# Varying a nanobody against a 2Fe-2S ferredoxin-type domain

The surface this nanobody covered combined helical stretches, neighbouring strands and several loops of a 2Fe-2S ferredoxin-type domain-containing protein from Eubacteriales. All structures and mutation effects described here came from computation, with no experimental measurement.

Target sequence: MLIECPANTRLQDYLLQNDIHILTACGGRGNCAKCVVRIIKGHATVNTMDQIWFSEEQLLAGYRLGCHVYAKEPLTVEIPN

Starting nanobody: EVQLLESGGGEVQPGGSLRLSCAASGFSVSTYPMSWYRQAPGKQREWVSTILPSGTLYYAESVKGRFTISRDNAKNTLYLQMSSLRAEDTAVYYCAAQQRASGPNFEDFLNIEIYWGQGTLVTVKP

Here is the predicted structure of the unmutated complex.
């Protein structure tokens, strides 16, 4: 599923407002990869937990922990399912 | 069969030091990301530190400069050297090993297993 996240928005908050659920087994603490999303268009910062959970190749492909994504600009995001 | 067994927990005064150990079996500690997590009573489990196969080290801000993660490949053991301990460090400490996804698809990430130890209790007296 592809979604457009507006600028100046936390992705997790936007998904909740639109009744889109991602797995957050760790409650957003980054101690699991269940909240994985893929950034298709736009730039999302690579956080420390992203570097722990994803290989360099996966980071370059746009994989991020969705619970840590903040949209400074509009993002096109792929959500699993 | 992957097993992780923590030891070294106990009671300590503020400012004290402890060294935690995590004996691993069924895999090599040098092959996968190895982490320490902790869980204080009534709180969610939080990440503490990670050592990558490359040897790259990461620390949570709350422990940086006080805790040191390391491993001994010959003993297949992960360590956490804790110093300058504070009351807020009181928690059950868990060793964790993470298998990375083998492929680029979302389904590969949904199947990742995290292996946890049983935990070892660290109590820093008030």
């Amino acid at each position: 599923m592809l979604i457009e996240c507006p600028a100046n928005t936390r992705l997790q908050d936007y998904l909740l407002q639109n009744d889109i659920h991602i797995l957050t087994a760790c409650g957003g603490r980054g101690n699991c990869a269940k909240c994985v999303v893929r950034i298709i268009k736009g730039h999302a910062t690579v956080n420390t937990m992203d570097q722990i959970w994803f290989s360099e190749e996966q980071l370059l492909a746009g994989y991020r922990l969705g619970c840590h994504v903040y949209a400074k600009e509009p993002l096109t995001v792929e959500i699993p399912n | 069969e992957v097993q992780l067994l923590e030891s070294g927990g106990g009671e300590v005064q503020p400012g004290g030091s402890l060294r935690l150990s995590c004996a691993a079996s069924g895999f090599s500690v040098s092959t996968y990301p190895m982490s320490w997590y902790r869980q204080a009573p009534g709180k969610q489990r939080e990440w503490v530190s990670t050592i990558l196969p490359s040897g790259t080290l990461y620390y949570a801000e709350s422990v940086k400069g006080r805790f040191t993660i390391s491993r001994d490949n010959a003993k297949n053991t992960l360590y956490l050297q804790m110093s300058s301990l504070r009351a807020e460090d009181t928690a059950v400490y868990y060793c964790a090993a993470q298998q990375r996804a083998s492929g680029p698809n979302f389904e590969d990430f949904l199947n990742i297993e995290i292996y946890w130890g049983q935990g070892t209790l660290v109590t820093v007296k008030p």

Numbering is sequential along each chain and follows no antibody scheme. Each step mutated the template, meaning the best nanobody so far, and was compared with it.

## CDR3 and CDR2 along the target's helices

Step 1 introduced F109E in CDR3, where the phenylalanine had rested against target V36, F54, Q58 and Y63. The mutation was expected to hurt and was dropped. The complex could not be modelled reliably, but a likely cause was the cost of stripping water from a carboxylate in a largely hydrophobic patch.

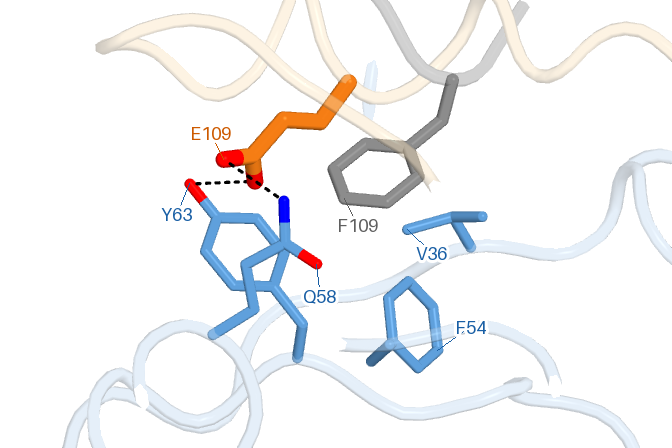
F109E, with the old side chain in gray, the new one in orange, and target V36, F54, Q58 and Y63 in blue. The close-ups each come from a single predicted structure, whose polar contacts are dashed; only those that persist from model to model count as bonds in the text.

Step 2 paired T50V in CDR2 with Q98L in CDR3. Binder T50 had touched target I52, and binder Q98 had touched target W53. Predicted binding stayed about level, so the template stood. Both new residues kept the same partners, while binder Y58 lost its contact with target I52. Valine has nearly the shape of threonine, which probably made it easy to accommodate.

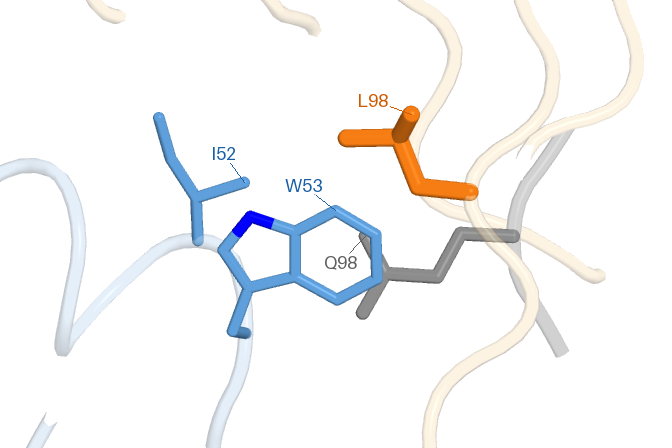
Q98L beside target I52 and W53.

In step 3, R100I replaced a CDR3 arginine that had only grazed target Q51, I52, F54 and S55. It was expected to make little difference and was not kept. The isoleucine found no lasting partner. Binder L110 gained packing against target K34, and binder R45 lost a backbone hydrogen bond to target N31. Apparently the arginine contributed little in this template.

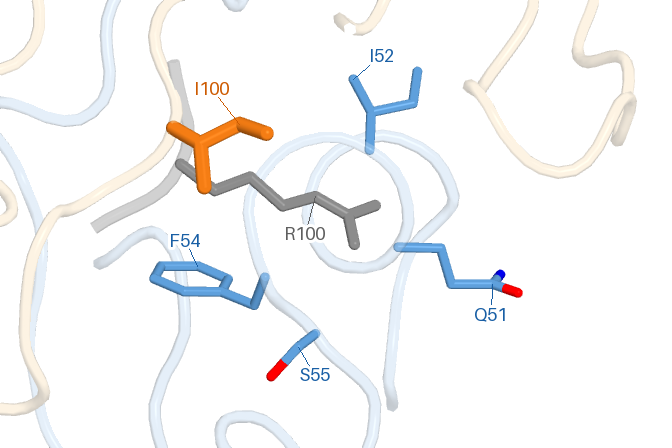
R100I near target Q51, I52, F54 and S55.

Step 4 combined Y58N and I114N. In CDR2, Y58 had lain against target T48, Q51 and I52 and hydrogen-bonded to that glutamine, while I114 in CDR3 had touched target C32 and W53. The variant was expected to be a weaker binder and was set aside. Its placement on the target was uncertain. Both mutations removed nonpolar surface, a plausible cause, though their effects could not be separated.

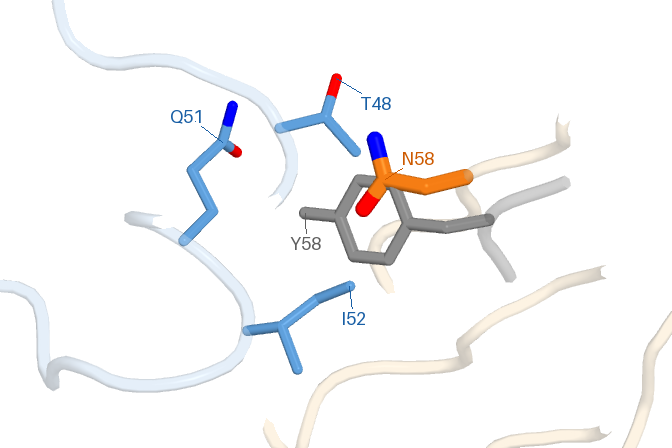
Y58N with target T48, Q51 and I52.

Step 5 changed only the threonine next to target I52, through T50D. This was expected to hurt badly, and the threonine stayed. No trustworthy structure emerged. Since the similarly sized valine had been tolerated, the trouble was probably a charge placed against a hydrophobic stretch of helix.

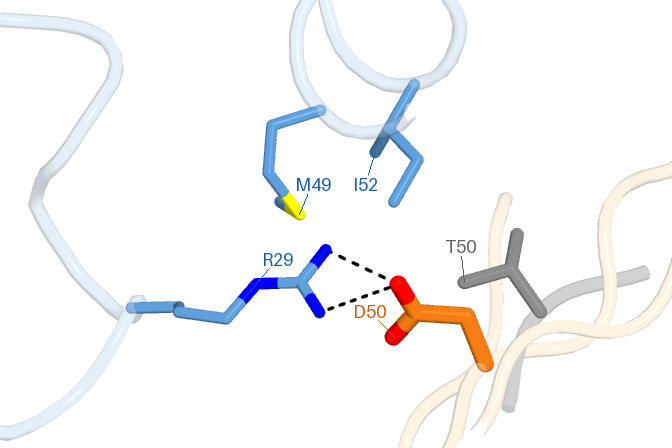
T50D with target R29, M49 and I52.

Step 6 made A101P and F109L in CDR3. The alanine had brushed target Q58, and the phenylalanine had covered target V36, F54, Q58 and Y63. The pair was expected neither to help nor to hurt, leaving the template unchanged. Proline still only brushed target Q58, and leucine kept the old partners except that glutamine. Binder L110 lost its backbone hydrogen bond to target K34. An aromatic ring therefore seemed dispensable at binder position 109.

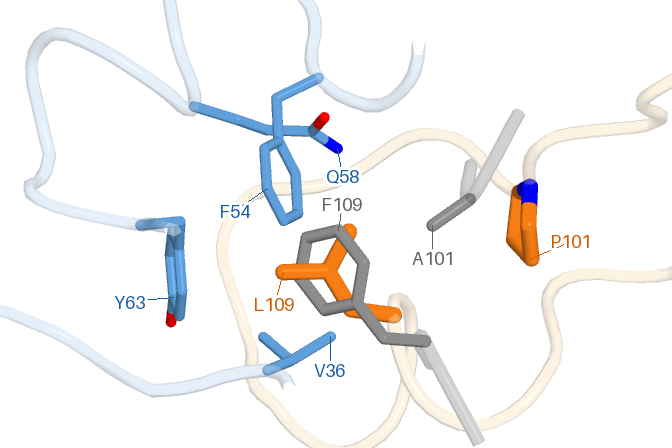
F109L and A101P against target V36, F54, Q58 and Y63.

Step 7 brought together P33A, at a CDR1 proline in faint contact with target I52, and I114E, at the isoleucine on target C32 and W53. Binding was expected to be much the same, and neither was retained. The alanine made no consistent contact, and the glutamate just reached target G30 and N31. Binder R100 gained a hydrogen bond to the backbone of target F54, while binder Y58 and L110 lost their hydrogen bonds. Position 114 may have been exposed enough for a charge to stay in water.

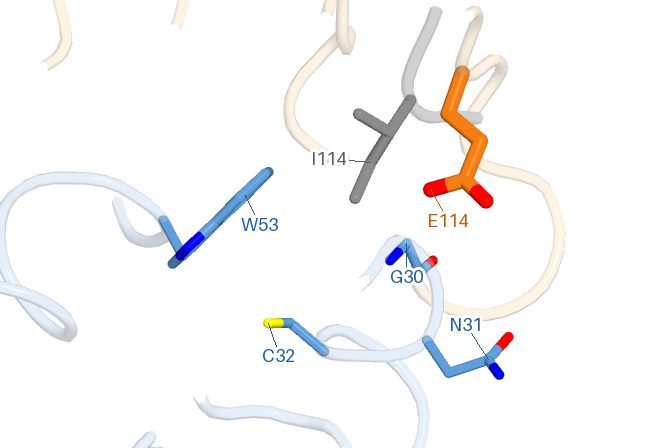
I114E among target G30, N31, C32 and W53.

## The strand surface and the helix at target I52

Step 8 tested T50Y with F106Y. Binder T50 had sat against target I52, and F106 in CDR3 had nestled among target V36, V37, R38, Y63, E78, I79 and P80. A much weaker binder was expected, so both were discarded. The binding mode was unresolved. Tyrosine may have been too bulky at position 50, its hydroxyl may have been unwelcome at 106, or both.

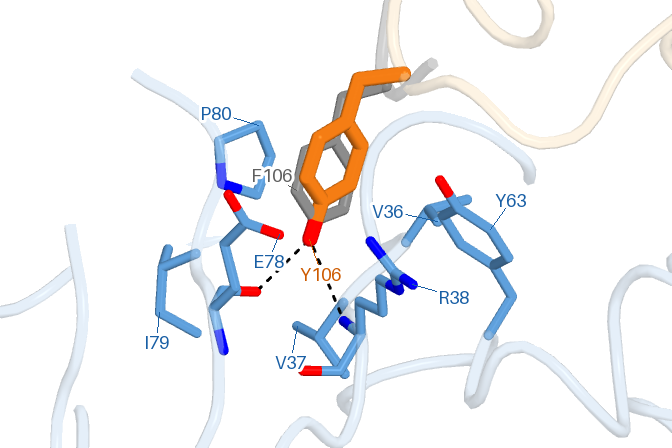
F106Y surrounded by target V36, V37, R38, Y63, E78, I79 and P80.

In step 9, F106M and F109L replaced the rings lying on the strand surface and on the adjoining patch around target F54. Predicted binding hardly moved, and the template was kept. Methionine lost target V36 and I79 but held the other partners and added a backbone hydrogen bond to target Y63. Leucine touched target Q58 and Y63. Binder R100 bonded to the backbone of target W53, and binder L110 traded its bond to target K34 for packing on target P80. Flexible hydrophobic side chains seemed able to stand in for both rings.

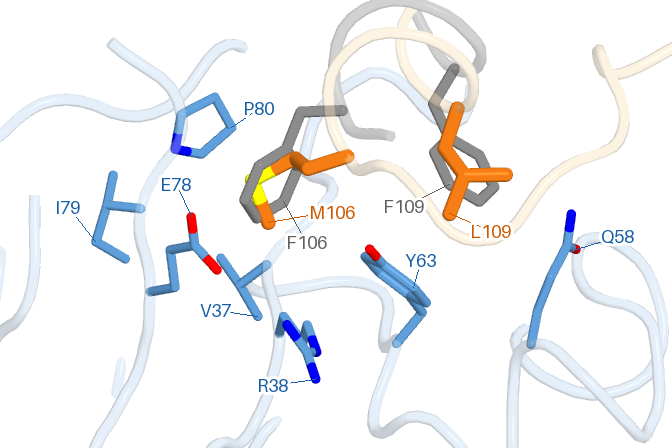
F106M and F109L with target V37, R38, Q58, Y63, E78, I79 and P80.

Step 10 applied T50Q and Y58P to CDR2 residues that had both touched target I52, the tyrosine also reaching target T48 and Q51. Together they were expected to hurt severely and went no further. No dependable model of the complex resulted. Glutamine may have been too long and polar, while proline removed a ring and could have distorted the binder's strand.

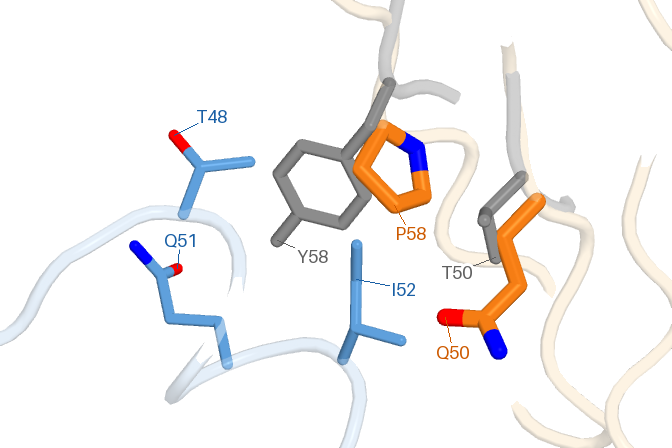
Y58P and T50Q facing target T48, Q51 and I52.

## CDR3 around target Y63 and W53

Step 11 was P104F, at a CDR3 proline whose contact had been a backbone hydrogen bond to target Y63. The mutation was expected to help, and this variant became the template. Phenylalanine preserved the bond and packed against target E57, Q58, A61 and Y63. Binder L110 and I114 picked up target K34 and N31, respectively, while binder R45 lost its bond to target N31. The ring probably helped by covering helix surface that proline had left open, including the nonpolar stems of polar side chains.

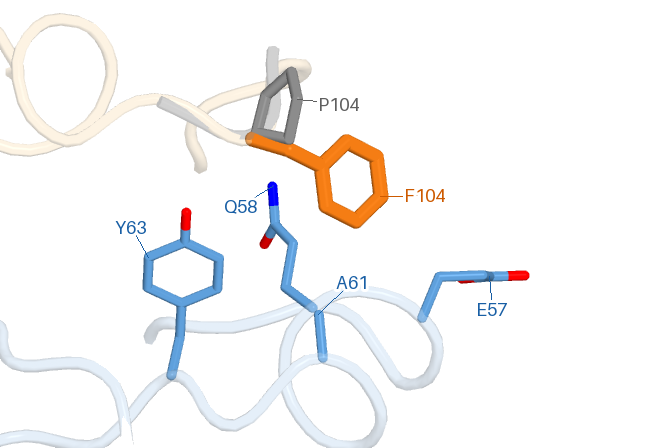
P104F beside target E57, Q58, A61 and Y63.

Step 12 introduced Q98F and I112V at CDR3 residues that had both leaned on target W53. The result was expected to be a stronger binder, and both mutations entered the template. Binder F98 spanned target I52 and W53, whereas V112 left the tryptophan and made a backbone hydrogen bond to target K34. Framework Y37 lost its contacts with target G30. Leucine at 98 had brought no gain in step 2, so a broader ring may have mattered, but the smaller residue at 112 could also have contributed.

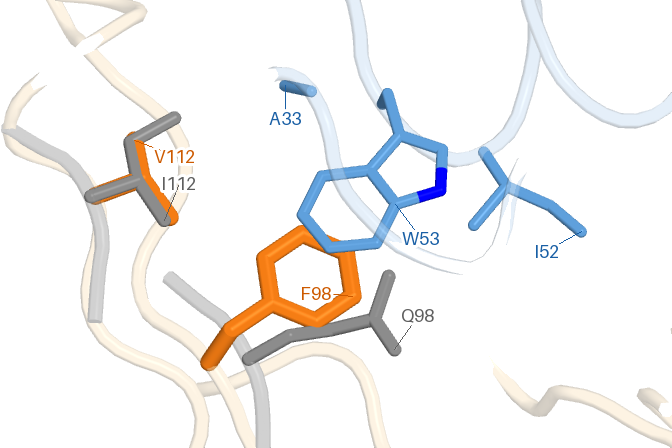
Q98F and I112V near target A33, I52 and W53.

Step 13 combined F106K with F109L, changing the phenylalanines on the strand surface and beside target F54. This pair was expected to weaken binding sharply and was rejected. The nanobody could not be placed with confidence. Because F109L had been tolerated earlier, suspicion fell on the lysine, whose charge would have sat among hydrophobic residues and near target R38.

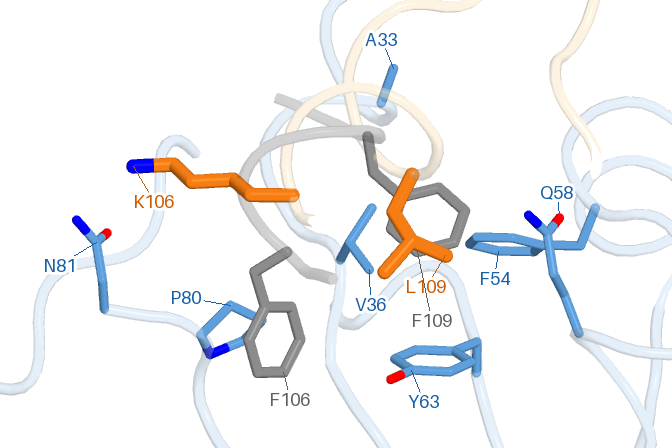
F109L and F106K with target A33, V36, F54, Q58, Y63, P80 and N81.

In step 14, F109Y added a hydroxyl to the ring lying on target V36, F54, Q58 and Y63. It was expected to hurt, so the template did not change. Tyrosine retained those partners and even hydrogen-bonded to target Q58. The new bond perhaps failed to repay the cost of burying a polar group, consistent with the glutamate result.

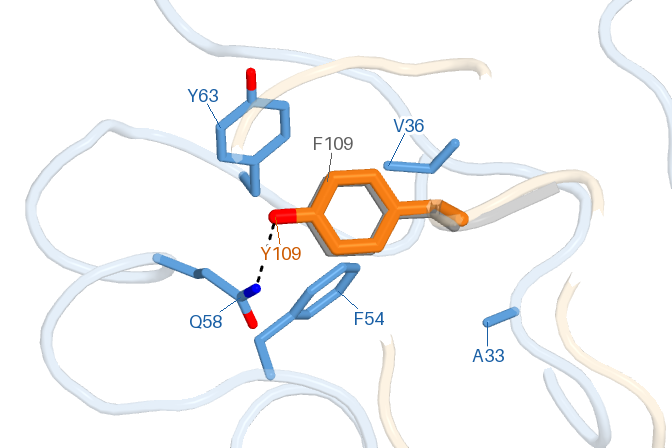
F109Y among target A33, V36, F54, Q58 and Y63.

Step 15, F104W, enlarged the ring covering target E57, Q58, A61 and Y63. The variant was expected to be a far weaker binder, and phenylalanine remained. Tryptophan kept the same partners and backbone bond, while binder R100 gained target W53 and binder Y58 lost target I52. These contacts did not explain so large a drop, although the bigger ring may have strained the fit.

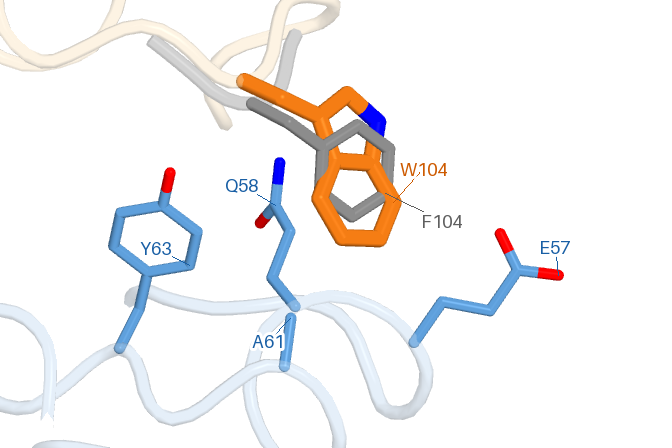
F104W against target E57, Q58, A61 and Y63.

## The interface rim and the helical face

Step 16 joined L52D with F104P. Binder L52 in CDR2 had only skimmed target Q51 and I52, while binder F104 had covered the patch around target A61. A large loss of binding was expected, and neither was adopted. Aspartate had no stable partner, and proline kept only the backbone bond. Binder R100 gained packing on target W53 and F54, but binder Y58 lost its bond to target Q51 and binder L110 its packing on target K34. Removing the ring likely explained part of the loss, with the aspartate's share unknown.

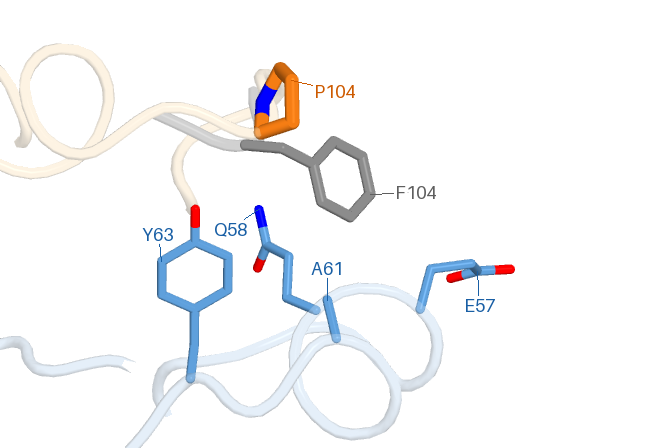
F104P next to target E57, Q58, A61 and Y63.

Step 17 paired P33I with F109L. The CDR1 proline had no regular target contact in this template, and the phenylalanine had touched target V36, F54, Q58 and Y63. The combination was expected to help and became the template. Isoleucine lightly touched target I52, leucine held target V36, F54 and Y63, and binder R100 settled against target W53, F54 and S55. F109L had brought no gain in earlier pairings, so I33 may have helped seat CDR3, but neither mutation was tested alone.

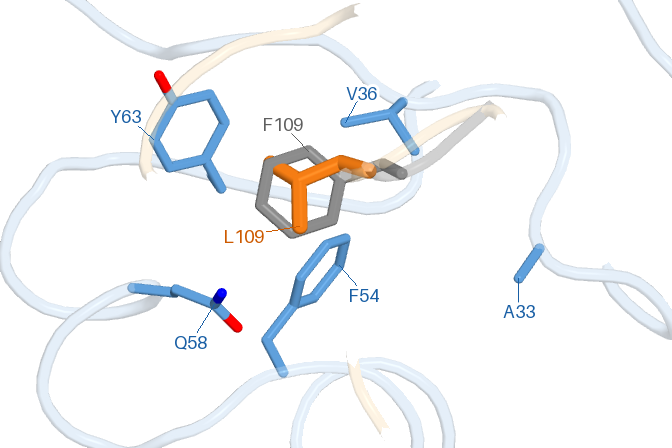
F109L with target A33, V36, F54, Q58 and Y63.

Step 18 made F104P and I114E, where the ring had covered target E57, Q58, A61 and Y63 and the isoleucine had touched target W53. These were expected to hurt greatly and were left out. Proline again offered only its backbone bond. Glutamate formed a salt bridge with target R29, but framework Q44 lost its hold on that arginine. Binder F98 also lost target I52, while binder L109 gained target Q58. As I114E had been tolerated in step 7, the missing ring was the likelier cause.

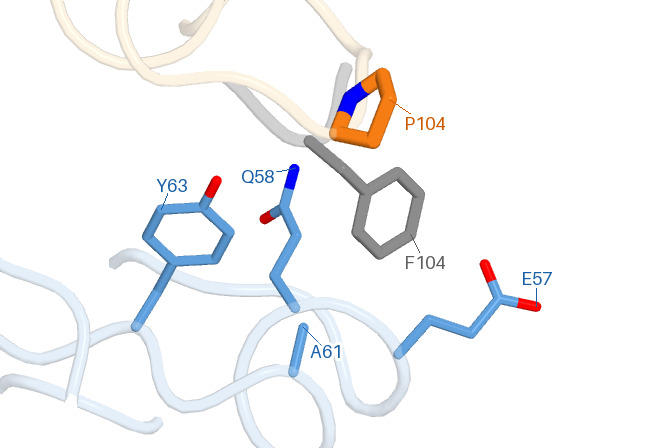
F104P shown with target E57, Q58, A61 and Y63.

## What this surface wants from a binder

The best design came from step 17 and carried P33I, Q98F, P104F, F109L and I112V. It was expected to be a much stronger binder than the starting nanobody, and its interface was modelled with confidence.

Final sequence: EVQLLESGGGEVQPGGSLRLSCAASGFSVSTYIMSWYRQAPGKQREWVSTILPSGTLYYAESVKGRFTISRDNAKNTLYLQMSSLRAEDTAVYYCAAFQRASGFNFEDLLNVEIYWGQGTLVTVKP

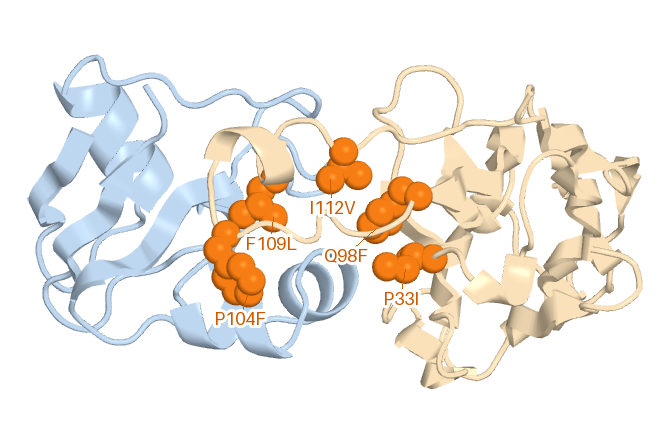
The whole final complex, with the target in pale blue, the binder in pale orange, and side chains that differ from the start as orange spheres.

The predictions favored closely fitting hydrophobic side chains along CDR3. Phenylalanine at binder position 104 had the clearest support, outranking both proline and tryptophan in single mutations. Position 106 suited phenylalanine or methionine against the target's strands, and 109 suited leucine or phenylalanine beside target V36, F54 and Y63. Binder F98, over target I52 and W53, was favored together with V112, as I33 was with L109. Backbone hydrogen bonds from CDR3 to target Q58 and Y63 accompanied this packing, and binder R100 bonded to the backbone of target Q51 and I52.

In CDR2, the predictions favored a small, uncharged threonine or valine at 50 and keeping tyrosine at 58, although that residue was only ever changed in pairs. Framework W47 lay on the same target helix, while framework Y37, Q44 and R45 met the loop carrying target R29 and N31.

The changes to avoid were aspartate at binder position 50, polar groups at 109, and probably bulk at 50 or charge at 106. An added hydrogen bond or salt bridge did not ensure better predicted binding, so the safer choice was to preserve hydrophobic fit at the core of the interface.